A tyrosine sat on a strand in the middle of this binding site, with a ring for hydrophobic packing, a hydroxyl for hydrogen bonding and a backbone available for strand pairing. It belonged to the target, a PqqD family protein from Eubacteriales, and the binder was an antibody Fv. All structures and binding effects described here came from computation, not from laboratory measurement.

Target sequence: MKYTKTISIDSLVRRAEYIDAADLNGEKVMMNLDKGRYFALNEVGSRIWDMMDRPLTVRDIVDAMTREYEIDEQSCAKEVLAFLGKMYDEELISVG

Starting design: VH: QVQLQQPGAELVKPGASVKMSCKASGYNFKLLGMTWVKQRPGQGLEWIGDIFPANGVTNYNEKFKSKATLTVDTSSSTAYMQLRSLTSEDSAVYYCARLDIDDDFAVLSMRYWGQGTSVTVSS VL: DIVLTQSPVSLAVSLGQRATISCRASESLYDSSNNYLYWYQQKPGQAPKLLIYRASNLESGIPARFSGSGSRTDFTLTIHPVEADDVATYYCQQLVRLPRTFGGGTKLEIK

Modelled complex:
């Protein structure tokens, strides 16, 4: 049985190449034109998106978020992994 | 309090055009999308198209590409739909609805609706 | 285009009983771990009102007697117990793929 690689704390993540985003006062709007689907991120999600202008690990994101927000590391990791998993499913980011 | 205000009725002649408005308030107009839906009397719902104010991207139902034009005026937070070459088949109620965020960040659900503009095409 | 077929076209249900409305899609509505099937209620002279998003999620402010279930091509809206305020037409809608499409509607009446 073969599995598609899932995102883990050590995964390297980056924005997908063909995603345009607009900044609307700290919130992002973005389009995946291949899927014909629209996305809006709140301020926290937009911050994570901004971090991914260059490849970085999920751990790097979690470390930055725990410094910037009042959240424990385990809860933050869970939330970040869930968020990035959904972005990956929607082809907004790539892993690797 | 999100509101989408539409004019209640338009009476138009065959062959003419009509441009109807959907004035939005209570949210950041550029953040989300606006969709348009047709309902003929006693009948179901048909999707016409979407417009996303942030970048002007439109999606049209192929059935309506030659009939409808969607535009926005972000300075007045107003979306517009123009219908051209009107016939009796265009007599319907036309709704605007905001495309909204579900639990995820995808902008898809039609959570807030205008009350509709009733267009009557009569000879 | 994805065709949504609702059944029954109409039904009459006694107060306090269960109403069950089916929506069948010509193609799977599953994508990215979600089923993009939505349910609306429409009363005469009013705009549609969102009840259920992504097949099974109850919209804020909608009574818990409404529920949605199903996956891929077969979906169900359940109303239990049925109340007089539920007299309306119900529509399913898919948002997985363009063009966006609705079912033909199901009219609920109290018998």
């Amino acid at each position: 049985m073969k599995y598609t690689k899932t995102i883990s704390i050590d995964s390297l993540v980056r924005r997908a190449e063909y995603i345009d985003a607009a900044d609307l006062n700290g919130e992002k709007v973005m389009m995946n034109l291949d899927k014909g689907r629209y996305f809006a991120l709140n301020e926290v999600g937009s911050r994570i998106w901004d971090m991914m202008d260059r490849p970085l690990t999920v751990r790097d994101i979690v470390d930055a978020m725990t410094r910037e927000y009042e959240i424990d590391e385990q809860s933050c990791a869970k939330e970040v992994l869930a968020f990035l998993g959904k972005m990956y499913d929607e082809e907004l980011i790539s892993v690797g | 309090q999100v509101q989408l205000q539409q004019p209640g009725a338009e009476l138009v002649k065959p062959g003419a055009s009509v441009k109807m408005s959907c004035k939005a308030s209570g949210y950041n107009f550029k953040l989300l999308g606006m969709t348009w839906v047709k309902q003929r009397p006693g009948q179901g719902l048909e999707w016409i198209g979407d417009i996303f104010p942030a970048n002007g991207v439109t999606n049209y139902n192929e059935k309506f590409k030659s009939k409808a034009t969607l535009t926005v005026d972000t300075s007045s937070s107003t979306a517009y739909m123009q219908l051209r070459s009107l016939t009796s088949e265009d007599s319907a109620v036309y709704y605007c609805a905001r495309l909204d965020i579900d639990d995820d960040f995808a902008v898809l659900s039609m959570r807030y609706w205008g009350q509709g503009t009733s267009v009557t095409v009569s000879s | 285009d994805i065709v949504l077929t609702q059944s029954p076209v109409s039904l009459a249900v006694s107060l306090g009983q269960r109403a069950t409305i089916s929506c069948r899609a010509s193609e799977s509505l599953y994508d990215s771990s979600n089923n993009y099937l939505y349910w609306y209620q429409q009363k005469p002279g009013q705009a549609p009102k969102l009840l259920i998003y992504r097949a099974s999620n109850l919209e804020s402010g909608i009574p818990a007697r409404f529920s949605g279930s199903g996956s891929r091509t077969d979906f169900t809206l359940t109303i239990h117990p049925v109340e007089a305020d539920d007299v309306a037409t119900y529509y399913c809608q898919q948002l997985v793929r363009l063009p966006r499409t609705f079912g033909g509607g199901t009219k609920l009446e109290i018998k």

Numbering runs sequentially along each chain, without an antibody numbering scheme. Binder residues carry VH or VL, and unlabelled residues are the target's.

In the starting design, CDR-H3 lay along the target's strand. VH Val107 paired its backbone with that tyrosine, Tyr38, while VH Phe105 paired with Ala40 and nestled among Phe39, Leu41, Phe83, Lys86, Met87 and Leu92. CDR-H1 reached Leu24 and Glu27, and CDR-L1 faced the charged Lys35, Arg37, Asp89 and Glu90. This design served as the current lead until a mutant scored above it.

The first mutant, VH V57P + VL L95F, gave a predicted loss. VH position 57 had no steady target contact as valine or proline. VL Phe95 made a backbone hydrogen bond to Arg37, which the leucine had only grazed, while VL Ser32 stopped packing against Asp89. These contacts did not clearly explain the loss.

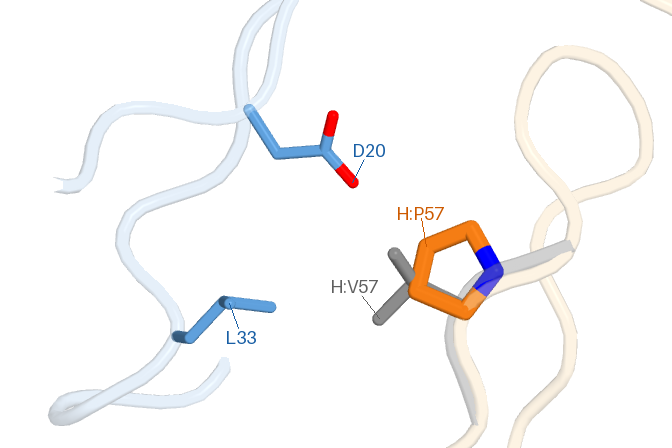
VH V57P is shown with target Asp20 and Leu33, with the old side chain gray, the new one orange and target residues blue. Dashes in these pictures mark polar contacts in a single prediction; the text goes by what most predictions agree on, which may be fewer bonds.

With VH F52L + VH A54S + VL R100G, predicted binding was far weaker, and no reliable pose emerged. VH Phe52 had rested on Met31 and Tyr38, whereas VH Ala54 only brushed Val29 and VL Arg100 had no steady contact. Losing the aromatic ring was a plausible cause, though it was not tested alone.

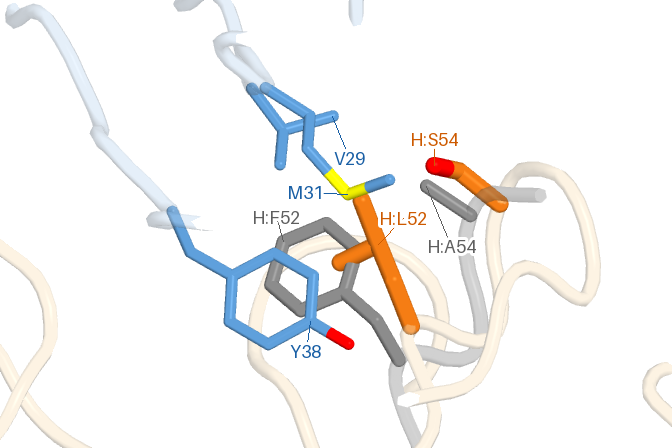
VH F52L and VH A54S are shown with target Val29, Met31 and Tyr38.

VL D31S + VL S32G scored below the current lead. VL Asp31 had formed salt bridges with Lys35 and Arg37, and VL Ser32 had hydrogen-bonded to Lys35 and the Asp89 backbone. Their replacements made only glancing contact. A neutral serine cannot balance a basic patch and glycine has no hydroxyl, so either mutation could have contributed.

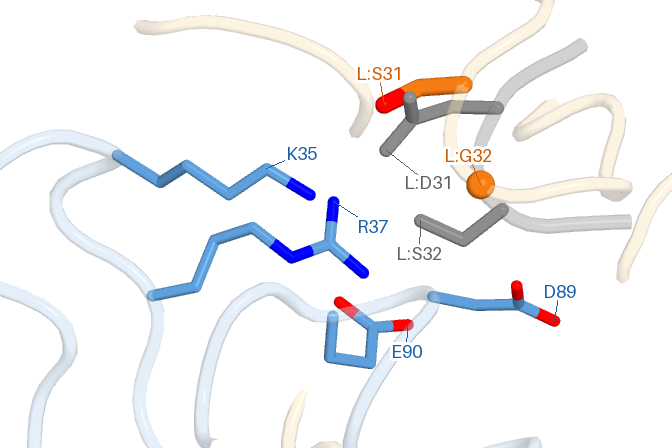
VL S32G and VL D31S are shown with target Lys35, Arg37, Asp89 and Glu90.

VH L31K + VH A106T produced a predicted gain. VH Leu31 had laid a hydrocarbon side chain against the acidic Glu27. Lysine made a salt bridge there and still packed on Ala40, apparently a better chemical match. VH Thr106 kept alanine's contact with Phe39 and also reached Arg37. Both mutations were carried forward, with their separate contributions unknown.

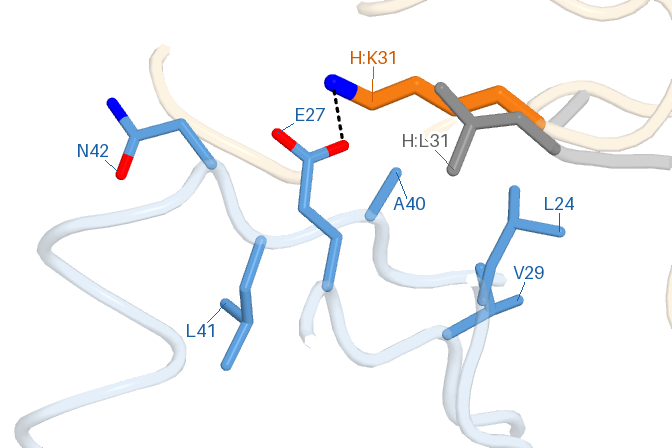
VH L31K is shown with target Leu24, Glu27, Val29 and Ala40.

VH K30R + VH G33P was predicted to boost binding. VH Arg30 leaned on Leu24 as the lysine had, but VH Pro33 packed against Tyr38, where glycine had made no steady contact. Proline stacks well on aromatic rings and restricts a loop's motion, either of which might have helped. VH Asp50 also gained a hydrogen bond to Tyr38, and VH Lys31 reached Leu24. This mutant became the current lead.

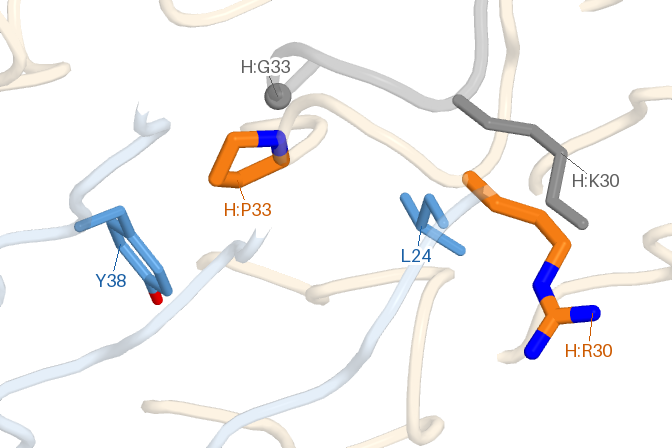
VH K30R and VH G33P are shown with target Leu24 and Tyr38.

For VH V107I + VL Y36F, the predicted effect was negative. VH Ile107 preserved the backbone pairing with Tyr38 and extended its packing to Ala40, while VL position 36 stayed against Arg37. However, VH Phe105 lost contact with Phe83. The larger isoleucine may have nudged that ring, although the missing VL hydroxyl could also have mattered.

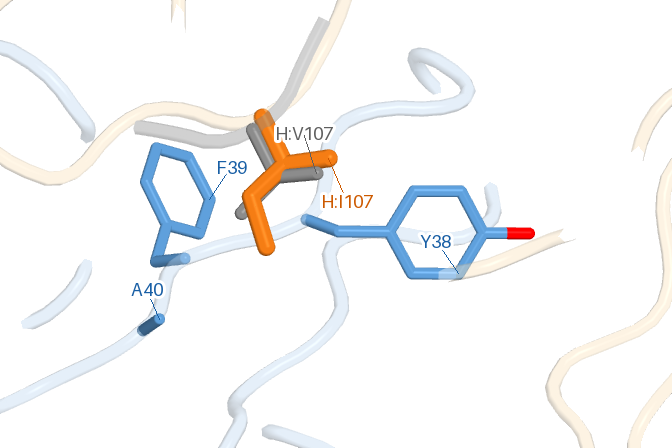
VH V107I is shown with target Tyr38, Phe39 and Ala40.

VH R30G + VH L99G + VL L98T brought a large predicted loss. VH Gly30 scarcely reached Leu24, VH Gly99 gave up the leucine's contact with Tyr38, and VL Thr98 merely skimmed the loop where leucine had packed on Lys35 and Gly36. Stripping side-chain bulk from several places at once probably left the interface poorly filled.

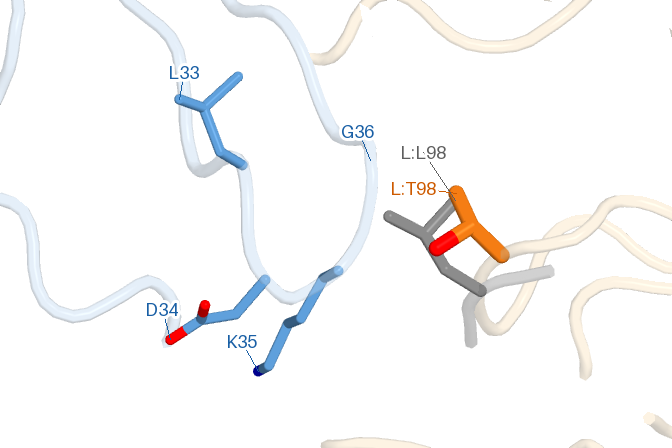
VL L98T is shown with target Leu33, Asp34, Lys35 and Gly36.

VH R30F + VH D104W + VL L98V scored above the current lead and replaced it. VH Phe30 gave Leu24 a fully hydrophobic partner. VH Trp104 surrendered aspartate's salt bridge with Lys86 but spread across Ala82, Phe83 and Lys86 on the helix, and neighbouring VH Asp103 moved against Lys86. VL Val98 touched the target only lightly, while VH Asn59 gained contact with Leu33. Better hydrophobic packing was a reasonable explanation, but no single mutation could be credited.

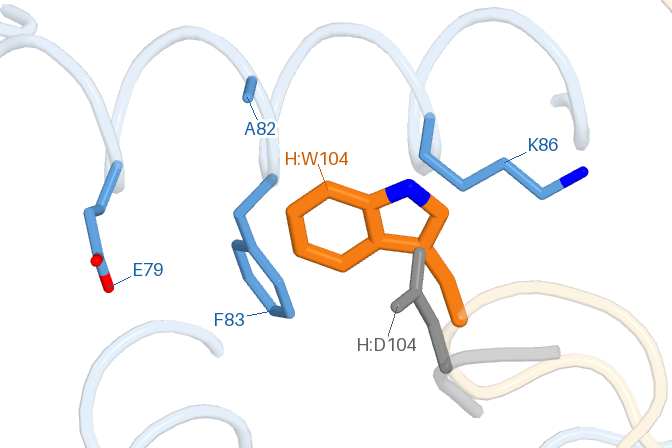
VH D104W is shown with target Glu79, Ala82, Phe83 and Lys86.

Predicted binding was weaker for VH K31L + VH T58L + VL D31S. Back as leucine, VH position 31 kept Leu24 but lost Ala40 and the Glu27 salt bridge. VL Ser31 offered a hydrogen bond to Arg37 in place of the salt bridges to Lys35 and Arg37. VH position 58 made no steady contact either way. The result again suggested that complementary charges mattered.

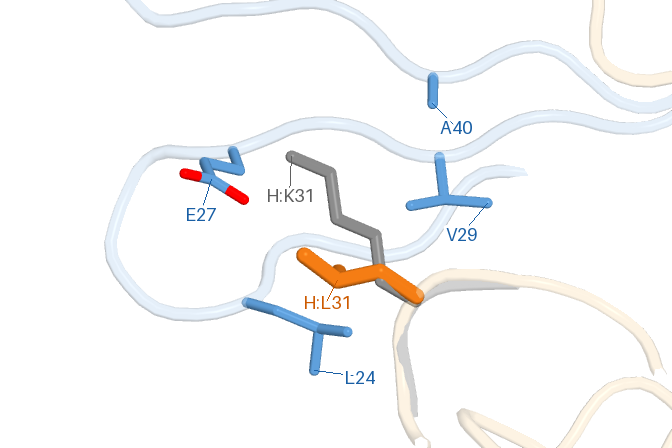
VH K31L is shown with target Leu24, Glu27, Val29 and Ala40.

VH F105W + VH T106L + VL R100N was predicted to diminish binding sharply. VH Trp105 kept most of phenylalanine's contacts but lost Leu92. VH Leu106 could not make the hydrogen bond to Glu90 that threonine had in the current lead, and VL Asn100 lost arginine's hold on the Gly36 backbone. VH Asp50 and VH Phe52 also lost contacts with Tyr38, so the damage appeared widespread.

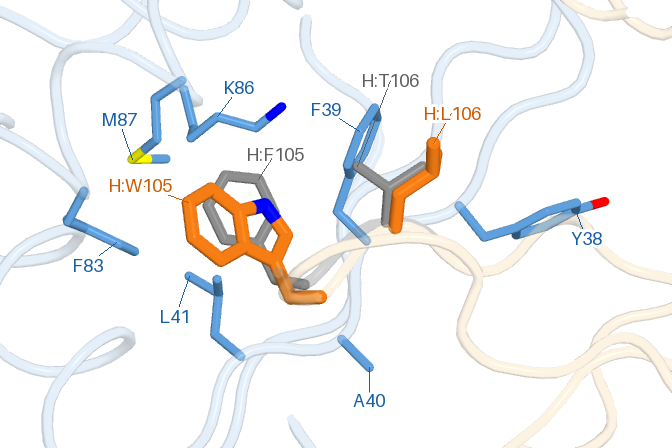
VH F105W and VH T106L are shown with target Phe39, Leu41, Phe83, Lys86 and Met87.

VH P33D + VH T106S scored far below the current lead and could not be placed on the target with confidence. VH Pro33 had packed on Tyr38, and VH Thr106 had contacted Phe39 and Glu90. Serine retains a hydroxyl, so the likelier problem was replacing proline with a charged group beside Tyr38, though this remained an inference.

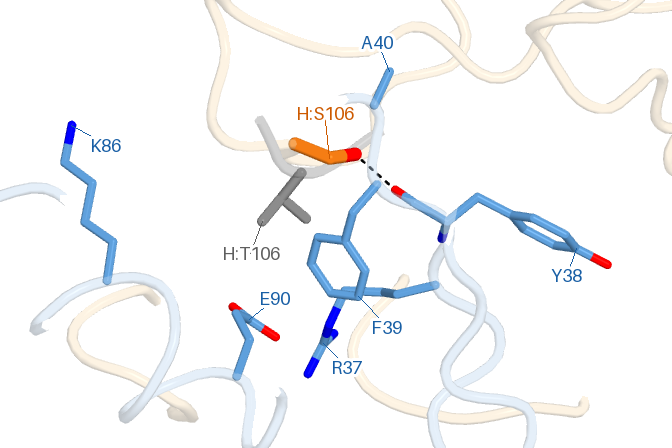
VH T106S is shown with target Arg37, Phe39, Lys86 and Glu90.

A large predicted loss followed VH F105H + VL Y36F. VH His105 held the Ala40 backbone and still touched Leu41, but withdrew from Phe39, Phe83, Lys86, Met87 and Leu92. A smaller, polar ring seemed ill suited to this mostly hydrophobic pocket. VL Phe36 also lacked the hydrogen bond that tyrosine made to Arg37, and VL Asp31 ended up near the like-charged Glu90.

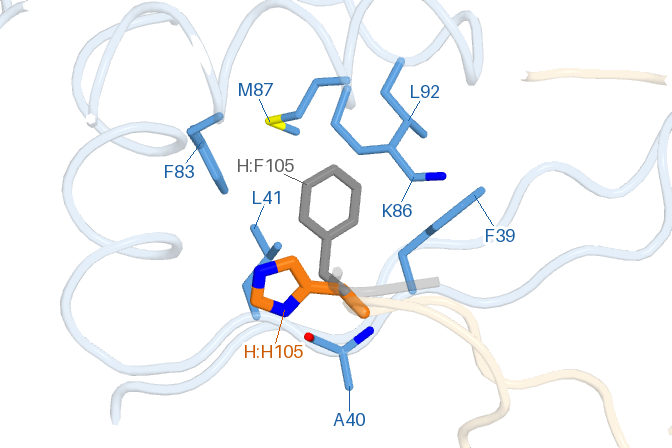
VH F105H is shown with target Phe39, Leu41, Phe83, Met87 and Leu92.

The predicted effect of VH L99F + VL V96Y was strongly negative. VH Phe99 still packed on Tyr38, and VL Tyr96 made a backbone hydrogen bond to Arg37, which valine had only brushed. Yet the pose shifted, pulling VH Val57 off Met31 and Leu33 and breaking the VH Asn59 hydrogen bond to Leu33. The bulkier rings may have displaced the Fv, and new contacts with Ala40 and Asn42 did not compensate.

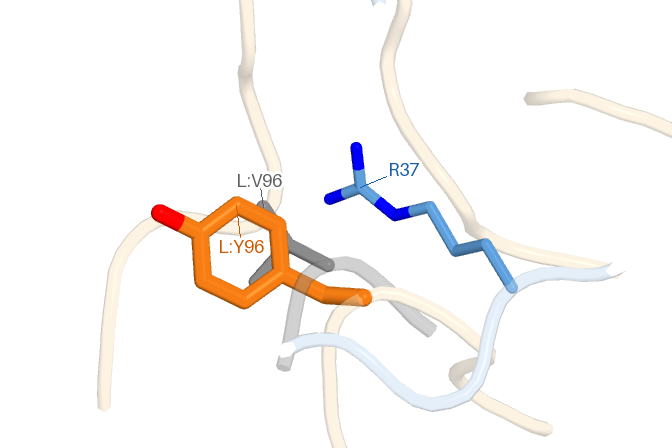
VL V96Y is shown with target Arg37.

VH I101V + VH F105Y was predicted to diminish binding. VH position 101 lost only a faint contact with Ala40. VH Tyr105 kept the backbone pairing, Leu41 and Phe83, and gained a hydrogen bond to Asn42, but left Phe39, Lys86, Met87 and Leu92. Its hydroxyl may have favored a more polar setting, drawing the ring partly out of the pocket.

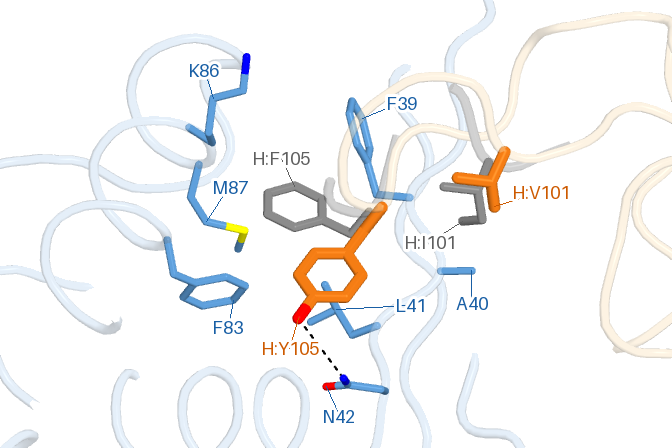
VH F105Y and VH I101V are shown with target Phe39, Ala40, Leu41, Asn42 and Phe83.

VH D50S + VH W104T + VL Y36F gave a predicted loss. VH Ser50 lost aspartate's hydrogen bond to Tyr38, VH Thr104 retained only Lys86 of tryptophan's partners, and VL Phe36 packed on Arg37 without hydrogen-bonding to it. VH Phe105 also slipped off Leu92. Each mutation removed an interaction, so the cause could not be narrowed down.

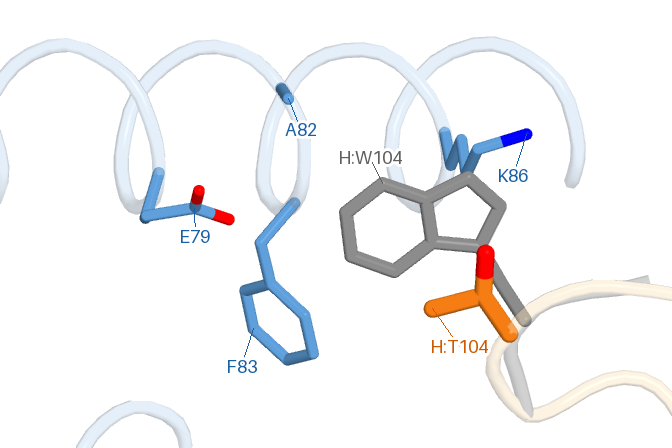
VH W104T is shown with target Glu79, Ala82, Phe83 and Lys86.

Predicted binding was much weaker with VH V57S + VH T106H + VL D31E. VH His106 preserved the contacts with Phe39 and Glu90, and VL Glu31 preserved the salt bridges. VH Ser57, however, lost valine's packing on Met31 and Leu33, and other CDR-H2 residues lost contacts with Tyr38 and Leu33. Loosening of this loop was one possible cause, and strain from the larger replacements was another.

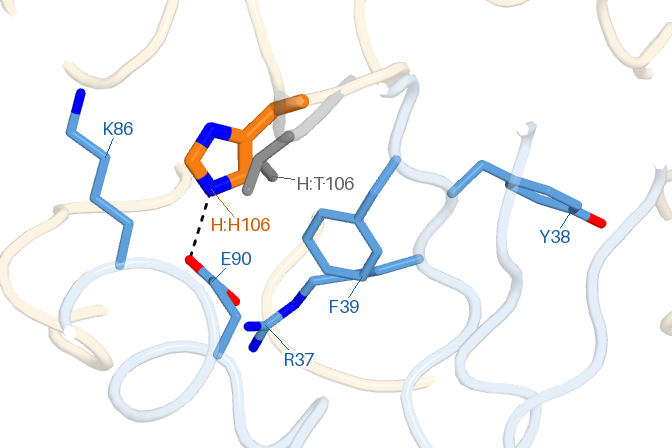
VH T106H is shown with target Arg37, Phe39, Lys86 and Glu90.

VH W104V + VL Y30V scored about level with the current lead, which was kept. VL position 30 had no steady contact before or after. VH Val104 abandoned tryptophan's packing on Ala82, Phe83 and Lys86 at no apparent cost. This suggested that the packing was dispensable, and that the earlier predicted gain may have come from removing the aspartate or from the accompanying mutations.

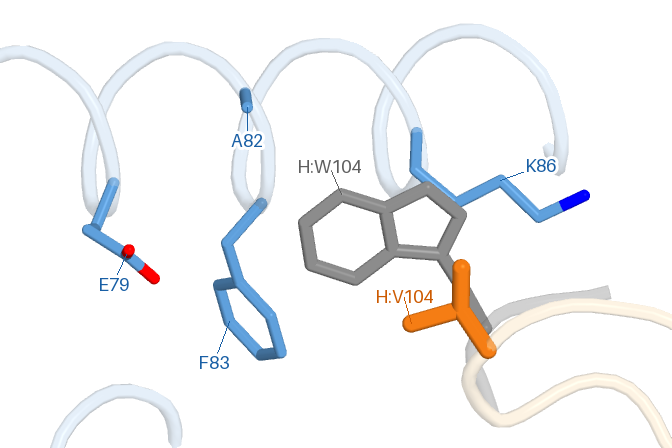
VH W104V is shown with target Glu79, Ala82, Phe83 and Lys86.

The best design overall was therefore VH K30F + VH L31K + VH G33P + VH D104W + VH A106T + VL L98V. Its predicted binding was far stronger than that of the starting design, and its interface was modelled with confidence.

Final design: VH: QVQLQQPGAELVKPGASVKMSCKASGYNFFKLPMTWVKQRPGQGLEWIGDIFPANGVTNYNEKFKSKATLTVDTSSSTAYMQLRSLTSEDSAVYYCARLDIDDWFTVLSMRYWGQGTSVTVSS VL: DIVLTQSPVSLAVSLGQRATISCRASESLYDSSNNYLYWYQQKPGQAPKLLIYRASNLESGIPARFSGSGSRTDFTLTIHPVEADDVATYYCQQLVRVPRTFGGGTKLEIK

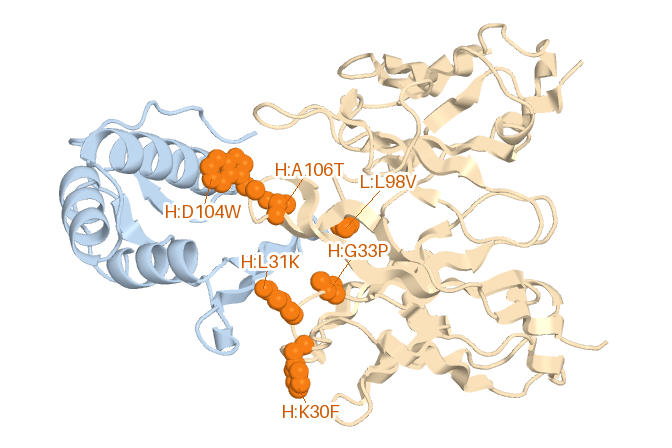
The whole final complex is shown with the target pale blue, the binder pale orange and the side chains that differ from the start as orange spheres.

The predictions favored a CDR-H3 paired with the target's backbone at Tyr38 and Ala40, with phenylalanine at VH 105 filling the pocket between strand and helix. They favored surrounding Tyr38 with VH Pro33, VH Phe52, VH Leu99 and a hydrogen bond from VH Asp50. Hydrophobic side chains suited VH 30 against Leu24 and VH 57 against Met31 and Leu33, while VH 104 tolerated both tryptophan and valine.

Around this core, the predictions favored matched polar groups: VH Lys31 for Glu27, VL Asp31 for Lys35 and Arg37, VH Thr106 for Glu90, VL Tyr36 for Arg37 and VL Arg100 for the Gly36 backbone. They argued against polar or larger rings at VH 105, a charge at VH 33, neutralizing the salt bridges at position 31 of either chain, and either hollowing out or crowding the area around Tyr38. Because the mutations were always tested in combination, each of these preferences remained an inference.